Researcher: The target is a VOC family protein from Limosilactobacillus, and the sequence may be one domain of it.
Target sequence: MRMRRLDDITIFVRDLEKSRLFYHELFDMPIIDDQSAADLVTVRCGHQLIRLRAADEAHQSMIGKAAFSMVARDSMHDIVHHFISYEVDVKEQPHQANGAEGAMEEIKIADPDNNTINVVVYQNK
The binder is a nanobody, with residues counted sequentially along the chain. Starting binder sequence: DVQLVESGGGLVQPGGSLRLSCAYSGSTSSISIIDWYRQAPGKERELVAGIVIAHGGGADSTNYADSVKGRFTISRDSAKNTVYLQMNSLKPEDTAVYYCNAILNEGGKFRHYWGQGTQVTVSS

Modelled complex:
């Protein structure tokens, strides 16, 4: 069996509306399926999906336990200014790192549940 | 807190060059970005160029307004805690007060600090 790519991730959230606004507005991610009555909203990040699921009592311990990276095409300079405009909580200042495509710049921010979101930019080509 | 001191402004003929300096001091390890802004009389302050400070030894990333690309170069000397703006092929429309701005990440929040500005006048 050979896996081809990640299709989606699921993030358990405390406040579904707040997380929906964060991902949709900050990252310009289209809402492709809004099932808020079923505690689920799905947004698109490029070729992948992010499923935002309101945590029930059985899943409270999963809130804030996610960490993942997303690639931006903007410059790190413009990304930082964008985050200032949205008053984003920054966990780590911009720094150099290595990712799936090689050398990159990375900034670490917090989402509404204090999940670690790595926003990364590759400078090749 | 950081303090910013701009210098290097002056009067220059069209086609000439100037180098502006922004010396920064204080909580310098918290600086994420240093930007140059300019403000001409009767106009709003506009971004000219910016530099993302690479903590940990990597190369700094730079950004430029379209109106200055190819003419202006931003750089940093980390040993001197100074950011430079090299301005070549100056035009009368580059006449403005130039301001240095530092953006710090302090406790997960960004803070802005401004210098006093330095006048650049491009005129015959």
């Amino acid at each position: 069996m050979r896996m081809r790519r990640l299709d989606d991730i699921t993030i358990f959230v405390r406040d579904l509306e707040k997380s929906r606004l964060f991902y949709h507005e900050l990252f310009d991610m289209p809402i492709i399926d809004d099932q808020s009555a079923a505690d689920l909203v799905t947004v698109r990040c490029g070729h992948q999906l992010i499923r935002l699921r309101a945590a029930d009592e059985a899943h409270q311990s999963m809130i804030g336990k996610a960490a993942f990276s997303m690639v931006a095409r903007d410059s790190m300079h413009d990304i930082v200014h964008h985050f200032i405009s949205y008053e984003v909580d920054v966990k780590e200042q911009p720094h150099q790192a290595n990712g799936a495509e090689g050398a990159m710049e990375e900034i670490k921010i917090a989402d509404p549940d204090n999940n670690t979101i790595n926003v990364v930019v590759y400078q090749n080509k | 807190d950081v303090q910013l001191v701009e210098s290097g402004g002056g009067l220059v003929q069209p086609g000439g060059s100037l180098r502006l300096s922004c010396a920064y001091s204080g909580s310098t390890s918290s600086i994420s970005i240093i930007d140059w802004y300019r403000q001409a009389p009767g106009k709003e302050r506009e971004l000219v160029a910016g530099i993302v400070i690479a903590h940990g030894g990597g190369a700094d990333s730079t950004n430029y307004a379209d109106s200055v690309k190819g003419r202006f170069t931003i750089s940093r000397d980390s040993a001197k805690n100074t950011v430079y703006l090299q301005m070549n092929s100056l035009k009368p429309e580059d006449t403005a007060v130039y301001y240095c701005n530092a953006i710090l990440n302090e406790g997960g929040k960004f803070r802005h600090y401004w210098g006093q500005g330095t006048q650049v006048t491009v005129s015959s």
Every structure and outcome here is computed, not measured, so any call on binding may turn out to be mistaken. The first substitution is V52W, in the second CDR loop. Would swapping the parent for the V52W variant improve our predicted hit against the target?

Modeller: In the parent, the binder's Val52 nestles against the target's Met76 and His77, on a helix, and Pro94, in a loop. The answer is no: a large predicted setback, and the parent stays. With Trp52 the model no longer settles on a reliable placement, so there are no new contacts to read. A likely reason is size, since tryptophan is far bulkier than valine and this spot is already in close contact.

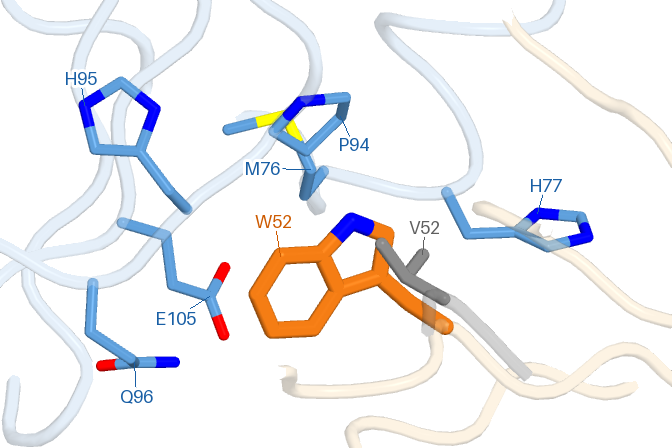
Close-up of V52W, with the old side chain in gray, the new one in orange and target residues including Met76, His77 and Pro94 in blue. The close-ups each come from a single predicted structure, whose polar contacts are dashed; some don't hold up in repeat predictions, and the text doesn't count them.

Researcher: Next is G50D, also in the second CDR loop. Would this variant be expected to bind the target less well than the parent?

Modeller: Gly50 has no side chain, and it only just reaches the target's His77. Yes, much less well, by prediction, so Gly50 is kept. The binding arrangement again becomes too uncertain to interpret. Aspartate adds both bulk and charge where the parent has neither; the added bulk alone may be enough to cause trouble.

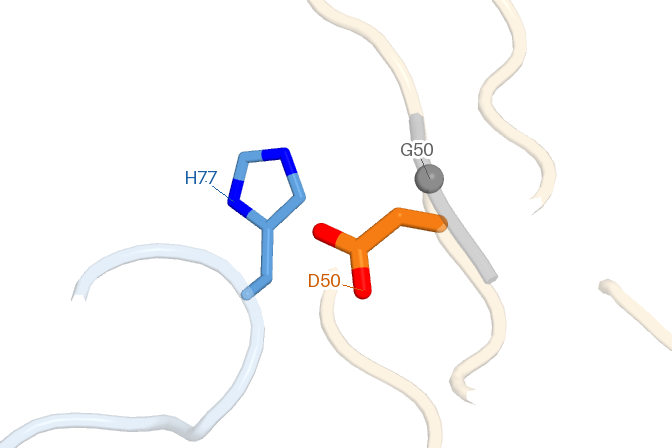
Close-up of G50D beside the target's His77.

Researcher: Now F110D, in the third CDR loop. Does it raise, lower or preserve predicted binding?

Modeller: The binder's Phe110 lies against three nonpolar target residues: Val80 and Ile84 on a helix, and Val90 in a loop. The substitution lowers predicted binding, and the parent is unchanged. Asp110 still touches Ile84 but loses Val80 and Val90. The probable cause is the loss of a large aromatic side chain that covers this greasy patch.

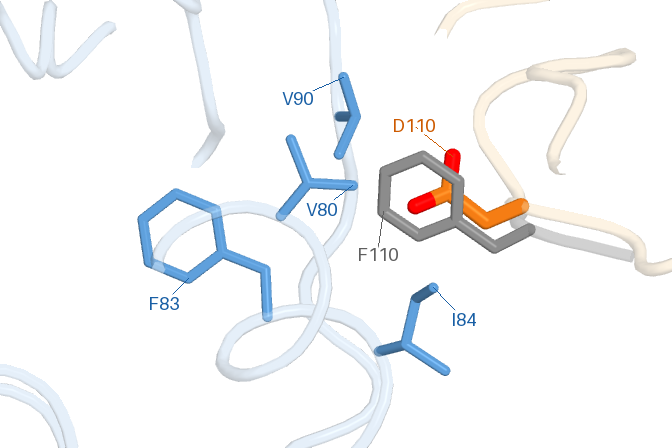
Close-up of F110D, with the target's Val80, Phe83, Ile84 and Val90.

Researcher: Staying in that loop, give me a call on G108V: keep, cut, or indifferent?

Modeller: Gly108 pairs with the target's Val90 through a hydrogen bond between the two backbones. Cut; predicted binding worsens, and glycine remains. Val108 keeps that backbone hydrogen bond and even gains contact with the target's Asp89. The listed contacts therefore don't explain the loss. Perhaps a side chain of any kind is unwelcome here, but that is only an inference.

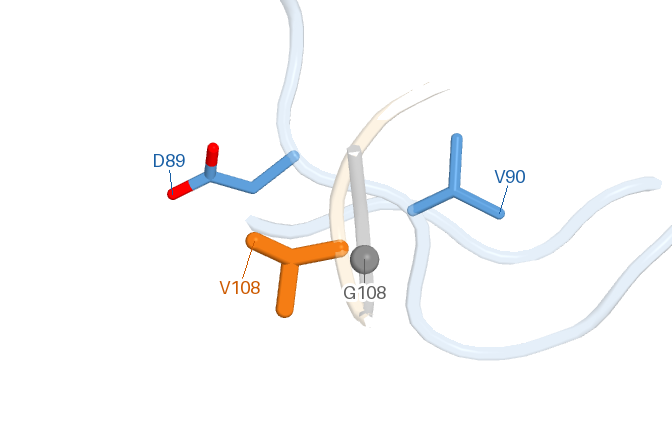
Close-up of G108V next to the target's Asp89 and Val90.

Researcher: Back to position 50, this time with a small residue: G50S. Would swapping the parent for this variant improve our predicted hit?

Modeller: The starting point is the same glycine, just grazing the target's His77. No, it's a large predicted setback, and the parent stands. As with aspartate, the model gives no dependable placement. Serine is small and uncharged, so charge can't be the whole story at this position. Even a modest side chain seems to be too much.

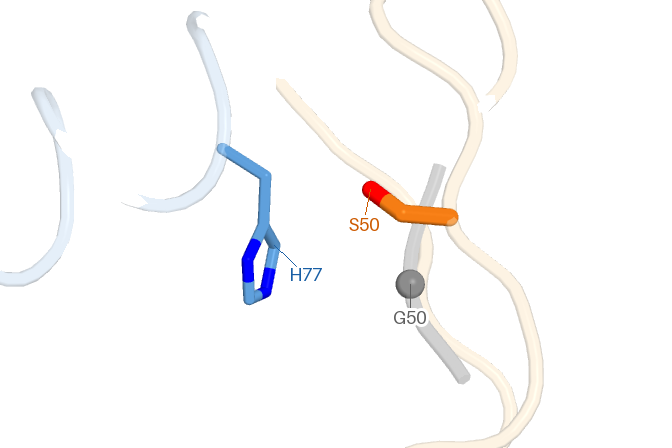
Close-up of G50S beside the target's His77.

Researcher: And a small residue at the other glycine, G108S? Would it be predicted to bind less well than the parent?

Modeller: Gly108 still contributes its backbone-to-backbone hydrogen bond with the target's Val90. Yes, far less well in the prediction, so this one isn't carried forward either. The complex is no longer modelled with confidence, so the fate of that hydrogen bond can't be read. Serine is smaller than valine yet fares worse, so bulk alone doesn't account for the order. What the two share is that both replace glycine.

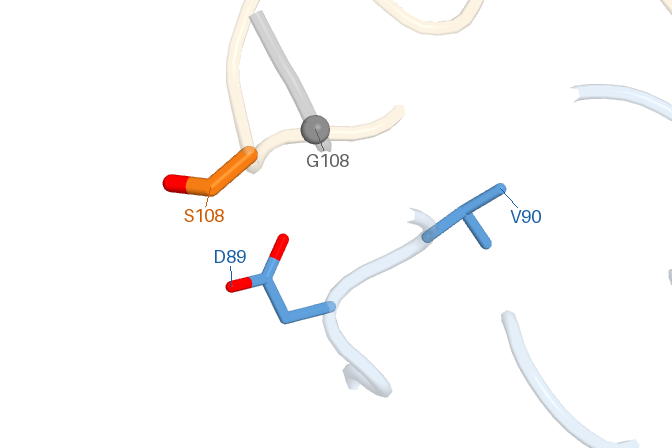
Close-up of G108S next to the target's Asp89 and Val90.

Researcher: Turning to the first CDR loop, I33L. Does it raise, lower or preserve predicted binding?

Modeller: Ile33 rests on the target's His77 and Val80, neighbors on the same helix. The substitution preserves predicted binding, and with no gain to bank, the parent keeps Ile33. Leu33 holds on to His77 but loses its contact with Val80. The two side chains are similar in size and equally nonpolar, which probably explains why the exchange is tolerated.

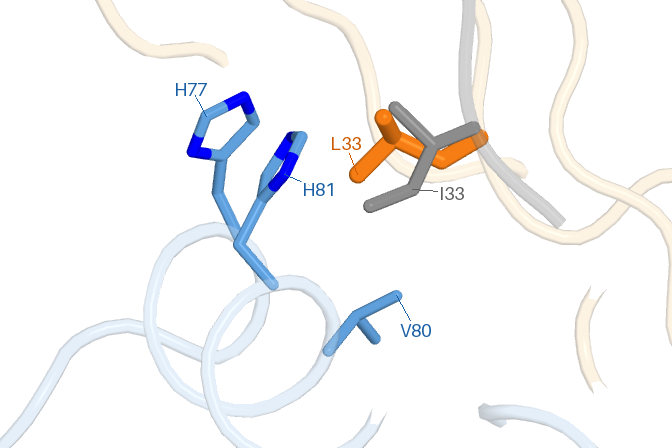
Close-up of I33L, with the target's His77, Val80 and His81.

Researcher: At position 110 again, F110I swaps one nonpolar residue for another. Keep, cut, or indifferent?

Modeller: Phe110 is still the residue covering the target's Val80, Ile84 and Val90. Cut; binding is predicted to be far worse, and phenylalanine stays. No trustworthy placement comes out of the model. Isoleucine is greasy but smaller and not aromatic, so being nonpolar is apparently not sufficient here. Why it falls further than aspartate did, the contacts don't say.

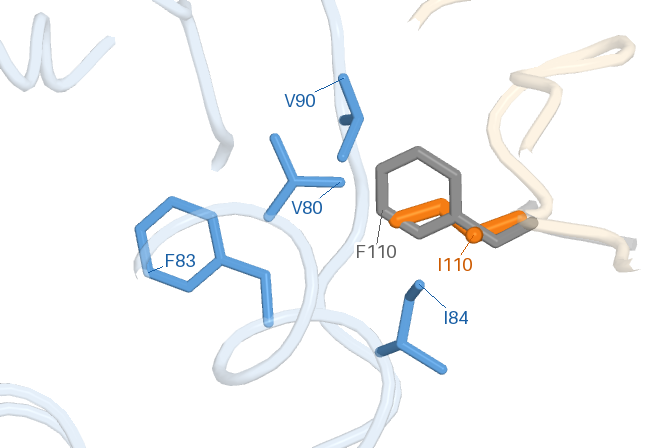
Close-up of F110I, with the target's Val80, Phe83, Ile84 and Val90.

Researcher: Position 52 once more, with a gentler change: V52I. Would swapping the parent for this variant improve our predicted hit?

Modeller: Val52 touches the target's Met76, His77 and Pro94. No, a predicted setback, though a smaller one than tryptophan gives, and valine is retained. Ile52 keeps Met76 and His77 but loses Pro94. Isoleucine is only slightly larger than valine, so the space here is probably tight.

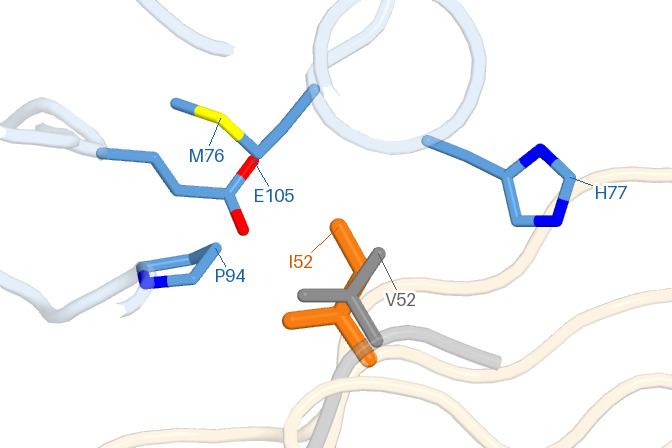
Close-up of V52I, with the target's Met76, His77, Pro94 and Glu105.

Researcher: In the third CDR loop, I103T trades a nonpolar side chain for a smaller, more polar one. Would it be expected to bind less well than the parent?

Modeller: Ile103 sits against the target's Ile84. Yes, less well, by prediction, and the parent is unchanged. Thr103 makes only slight contact with Ile84 and His81. A plausible reason is that threonine offers less nonpolar surface to a nonpolar partner.

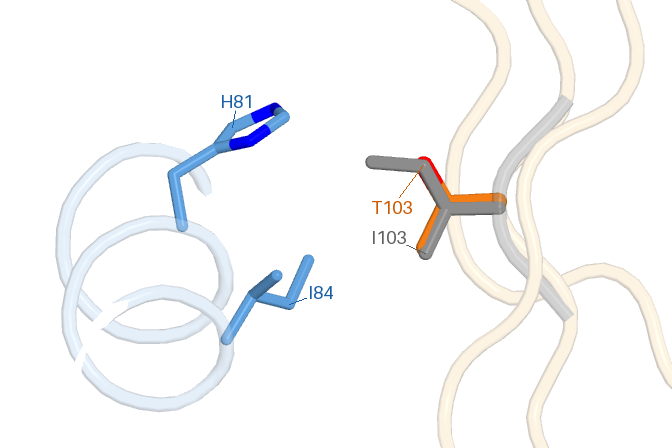
Close-up of I103T beside the target's His81 and Ile84.

Researcher: Then S30I, in the first CDR loop. Does it raise, lower or preserve predicted binding?

Modeller: Ser30 makes a hydrogen bond to the target's Gln93 through its own backbone, not its side chain. The substitution raises predicted binding, so S30I is carried forward into a new parent. Locally that looks odd, because Ile30 loses the hydrogen bond and only brushes Gln93. Elsewhere, the binder's Ile103 gains contact with the target's Val80, and Phe110 gains Phe83. Those gains may contribute, but how a change at position 30 produces them isn't clear from the contacts.

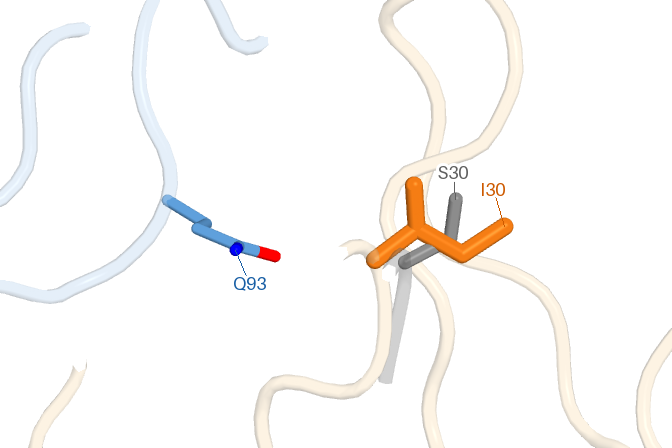
Close-up of S30I beside the target's Gln93.

Researcher: With Ile30 in place, the next substitution is N105Y, in the third CDR loop. Keep, cut, or indifferent?

Modeller: In this parent, Asn105 touches the target's Val90. Keep; predicted binding improves, and the parent now carries S30I/N105Y. The side chain of Tyr105 hydrogen-bonds to the backbone of the target's Val90 and Lys91, and it also lies against Val90 and Gln93. Nearby, the binder's Phe110 picks up Pro94 and gives up Phe83. The likeliest reason is size: tyrosine covers more of this loop than asparagine can.

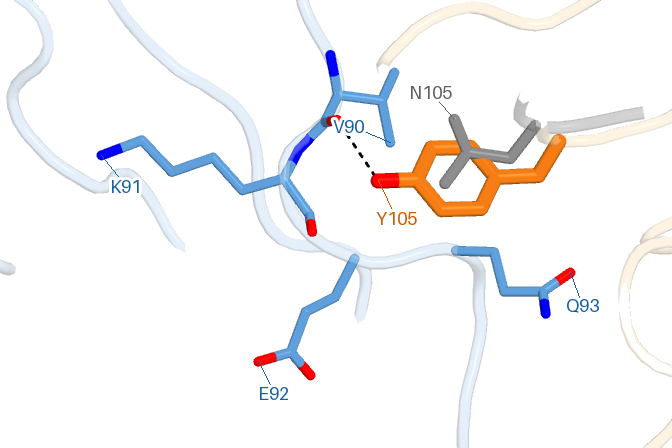
Close-up of N105Y, with the target's Val90, Lys91, Glu92 and Gln93.

Researcher: Does the tyrosine need its hydrogen bonds? Y105L removes them. Would swapping the parent for this variant improve our predicted hit?

Modeller: Tyr105 has those two hydrogen bonds to the loop backbone, plus its contacts with Val90 and Gln93. No, it's a lateral change by prediction, and tyrosine stays. Leu105 loses both hydrogen bonds but touches the target's Val90, Glu92 and Gln93. Also, the backbone of the binder's His55 forms a new hydrogen bond with the backbone of the target's Gln96. The broader contact may offset what is lost, so the hydrogen bonds don't look essential.

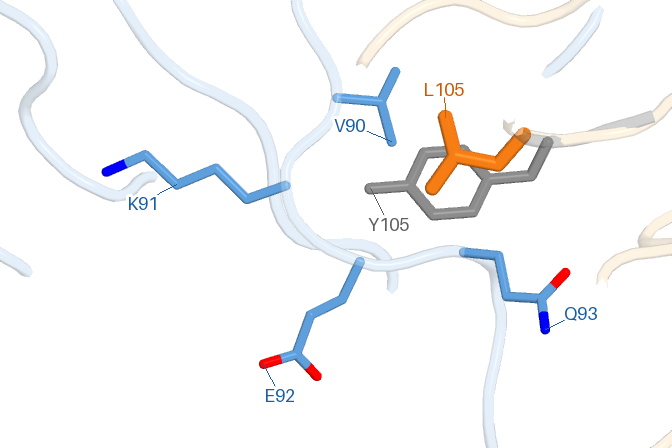
Close-up of Y105L, with the target's Val90, Lys91, Glu92 and Gln93.

Researcher: Y105H, then, a smaller ring that is still polar. Would it be predicted to bind less well than the parent?

Modeller: The comparison is again with Tyr105, bonded to the backbone of the target's Val90 and Lys91 and resting on Val90 and Gln93. No, about as well, in the model's estimate, so the parent is left alone. His105 keeps the hydrogen bond to Val90's backbone, loses the one to Lys91, and adds contact with Glu92. One hydrogen bond fewer and one neighbor more may roughly cancel.

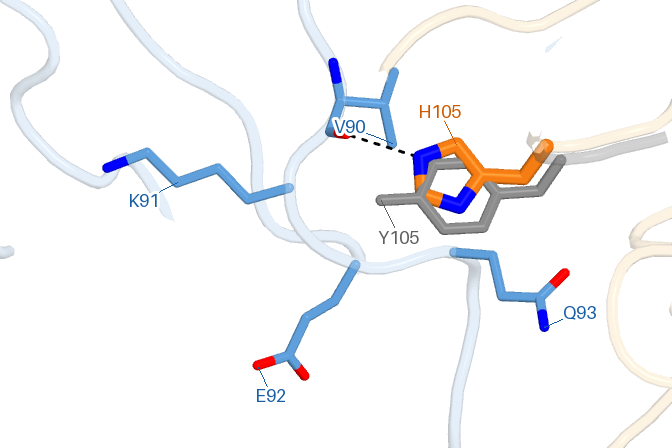
Close-up of Y105H, with the target's Val90, Lys91, Glu92 and Gln93.

Researcher: And a larger ring at the same place, Y105W. Does it raise, lower or preserve predicted binding?

Modeller: Tyr105 starts with the same two backbone hydrogen bonds and the same two neighbors. The substitution preserves predicted binding, and Tyr105 remains. Trp105 hydrogen-bonds to Val90's backbone only, while spreading across Val90, Lys91, Glu92 and Gln93. The extra coverage brings no predicted gain, perhaps because tyrosine already covers enough of the loop.

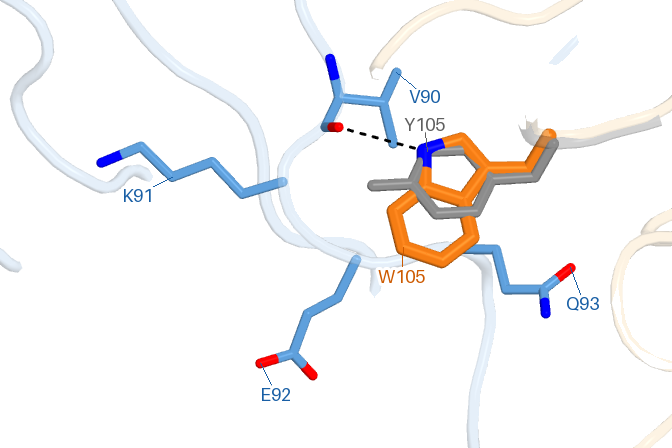
Close-up of Y105W, with the target's Val90, Lys91, Glu92 and Gln93.

Researcher: Back in the second CDR loop, A54H. Keep, cut, or indifferent?

Modeller: Ala54 is small and makes only marginal contact with the target's Gln96. Keep; binding is predicted to improve, and A54H joins the parent. His54 reaches Pro94, His95, Gln96 and Glu105, and hydrogen-bonds to Gln96 and Glu105. The probable reason is that a larger, polar side chain can engage polar neighbors that alanine can't.

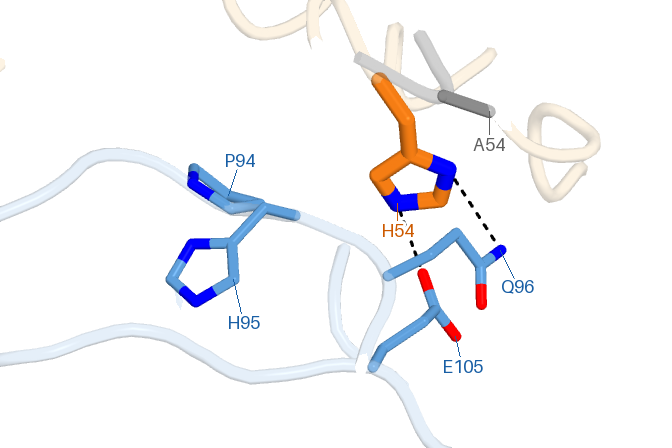
Close-up of A54H, with the target's Pro94, His95, Gln96 and Glu105.

Researcher: Which design stands as the best overall?

Modeller: The parent as it now is: the starting nanobody with S30I/A54H/N105Y. It is predicted to be far better than the start, and its modelled interface is confident.
Best design sequence: DVQLVESGGGLVQPGGSLRLSCAYSGSTSIISIIDWYRQAPGKERELVAGIVIHHGGGADSTNYADSVKGRFTISRDSAKNTVYLQMNSLKPEDTAVYYCNAILYEGGKFRHYWGQGTQVTVSS

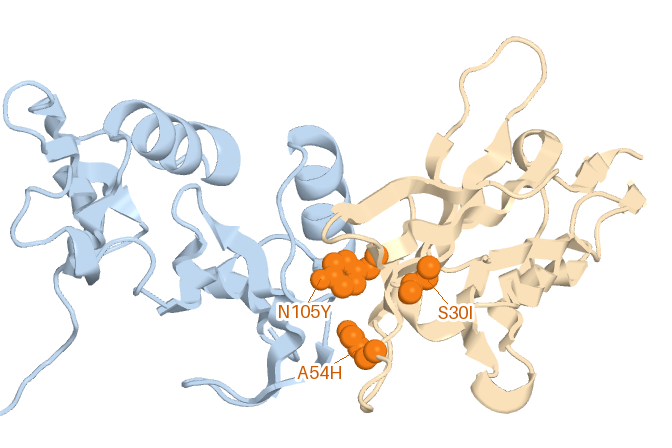
The whole final complex, with the target in pale blue, the binder in pale orange, and the changed side chains at positions 30, 54 and 105 as orange spheres.

Researcher: What does this target want from a binder, then?

Modeller: The predictions favor a nonpolar core against the helix that carries His77, Val80 and Ile84. Phe110 is central to it: neither aspartate nor isoleucine replaces it, so keep the large aromatic. Position 103 favors isoleucine over threonine. Position 33 accepts isoleucine or leucine. Position 52 favors valine, and both larger residues tried there do worse.

Around that core, the target offers polar partners. His54 is favored for reaching Gln96 and Glu105, though no other replacement for alanine is tried. Position 105 favors a side chain with more reach than asparagine over the Val90 to Gln93 loop; tyrosine, leucine, histidine and tryptophan come out about level, so no particular hydrogen bond seems decisive. Asp35, which hydrogen-bonds to His77 and His81, and Lys109, which forms a salt bridge with Asp89, look well matched in charge or polarity, but neither is tested by substitution.

Isoleucine at position 30 is favored over serine, for reasons its own contacts don't show.

As for what to avoid, leave Gly50 and Gly108 alone, since every side chain tried at either is predicted to hurt. Don't add bulk at position 52, and don't give up the aromatic ring at 110 or nonpolar surface at 103.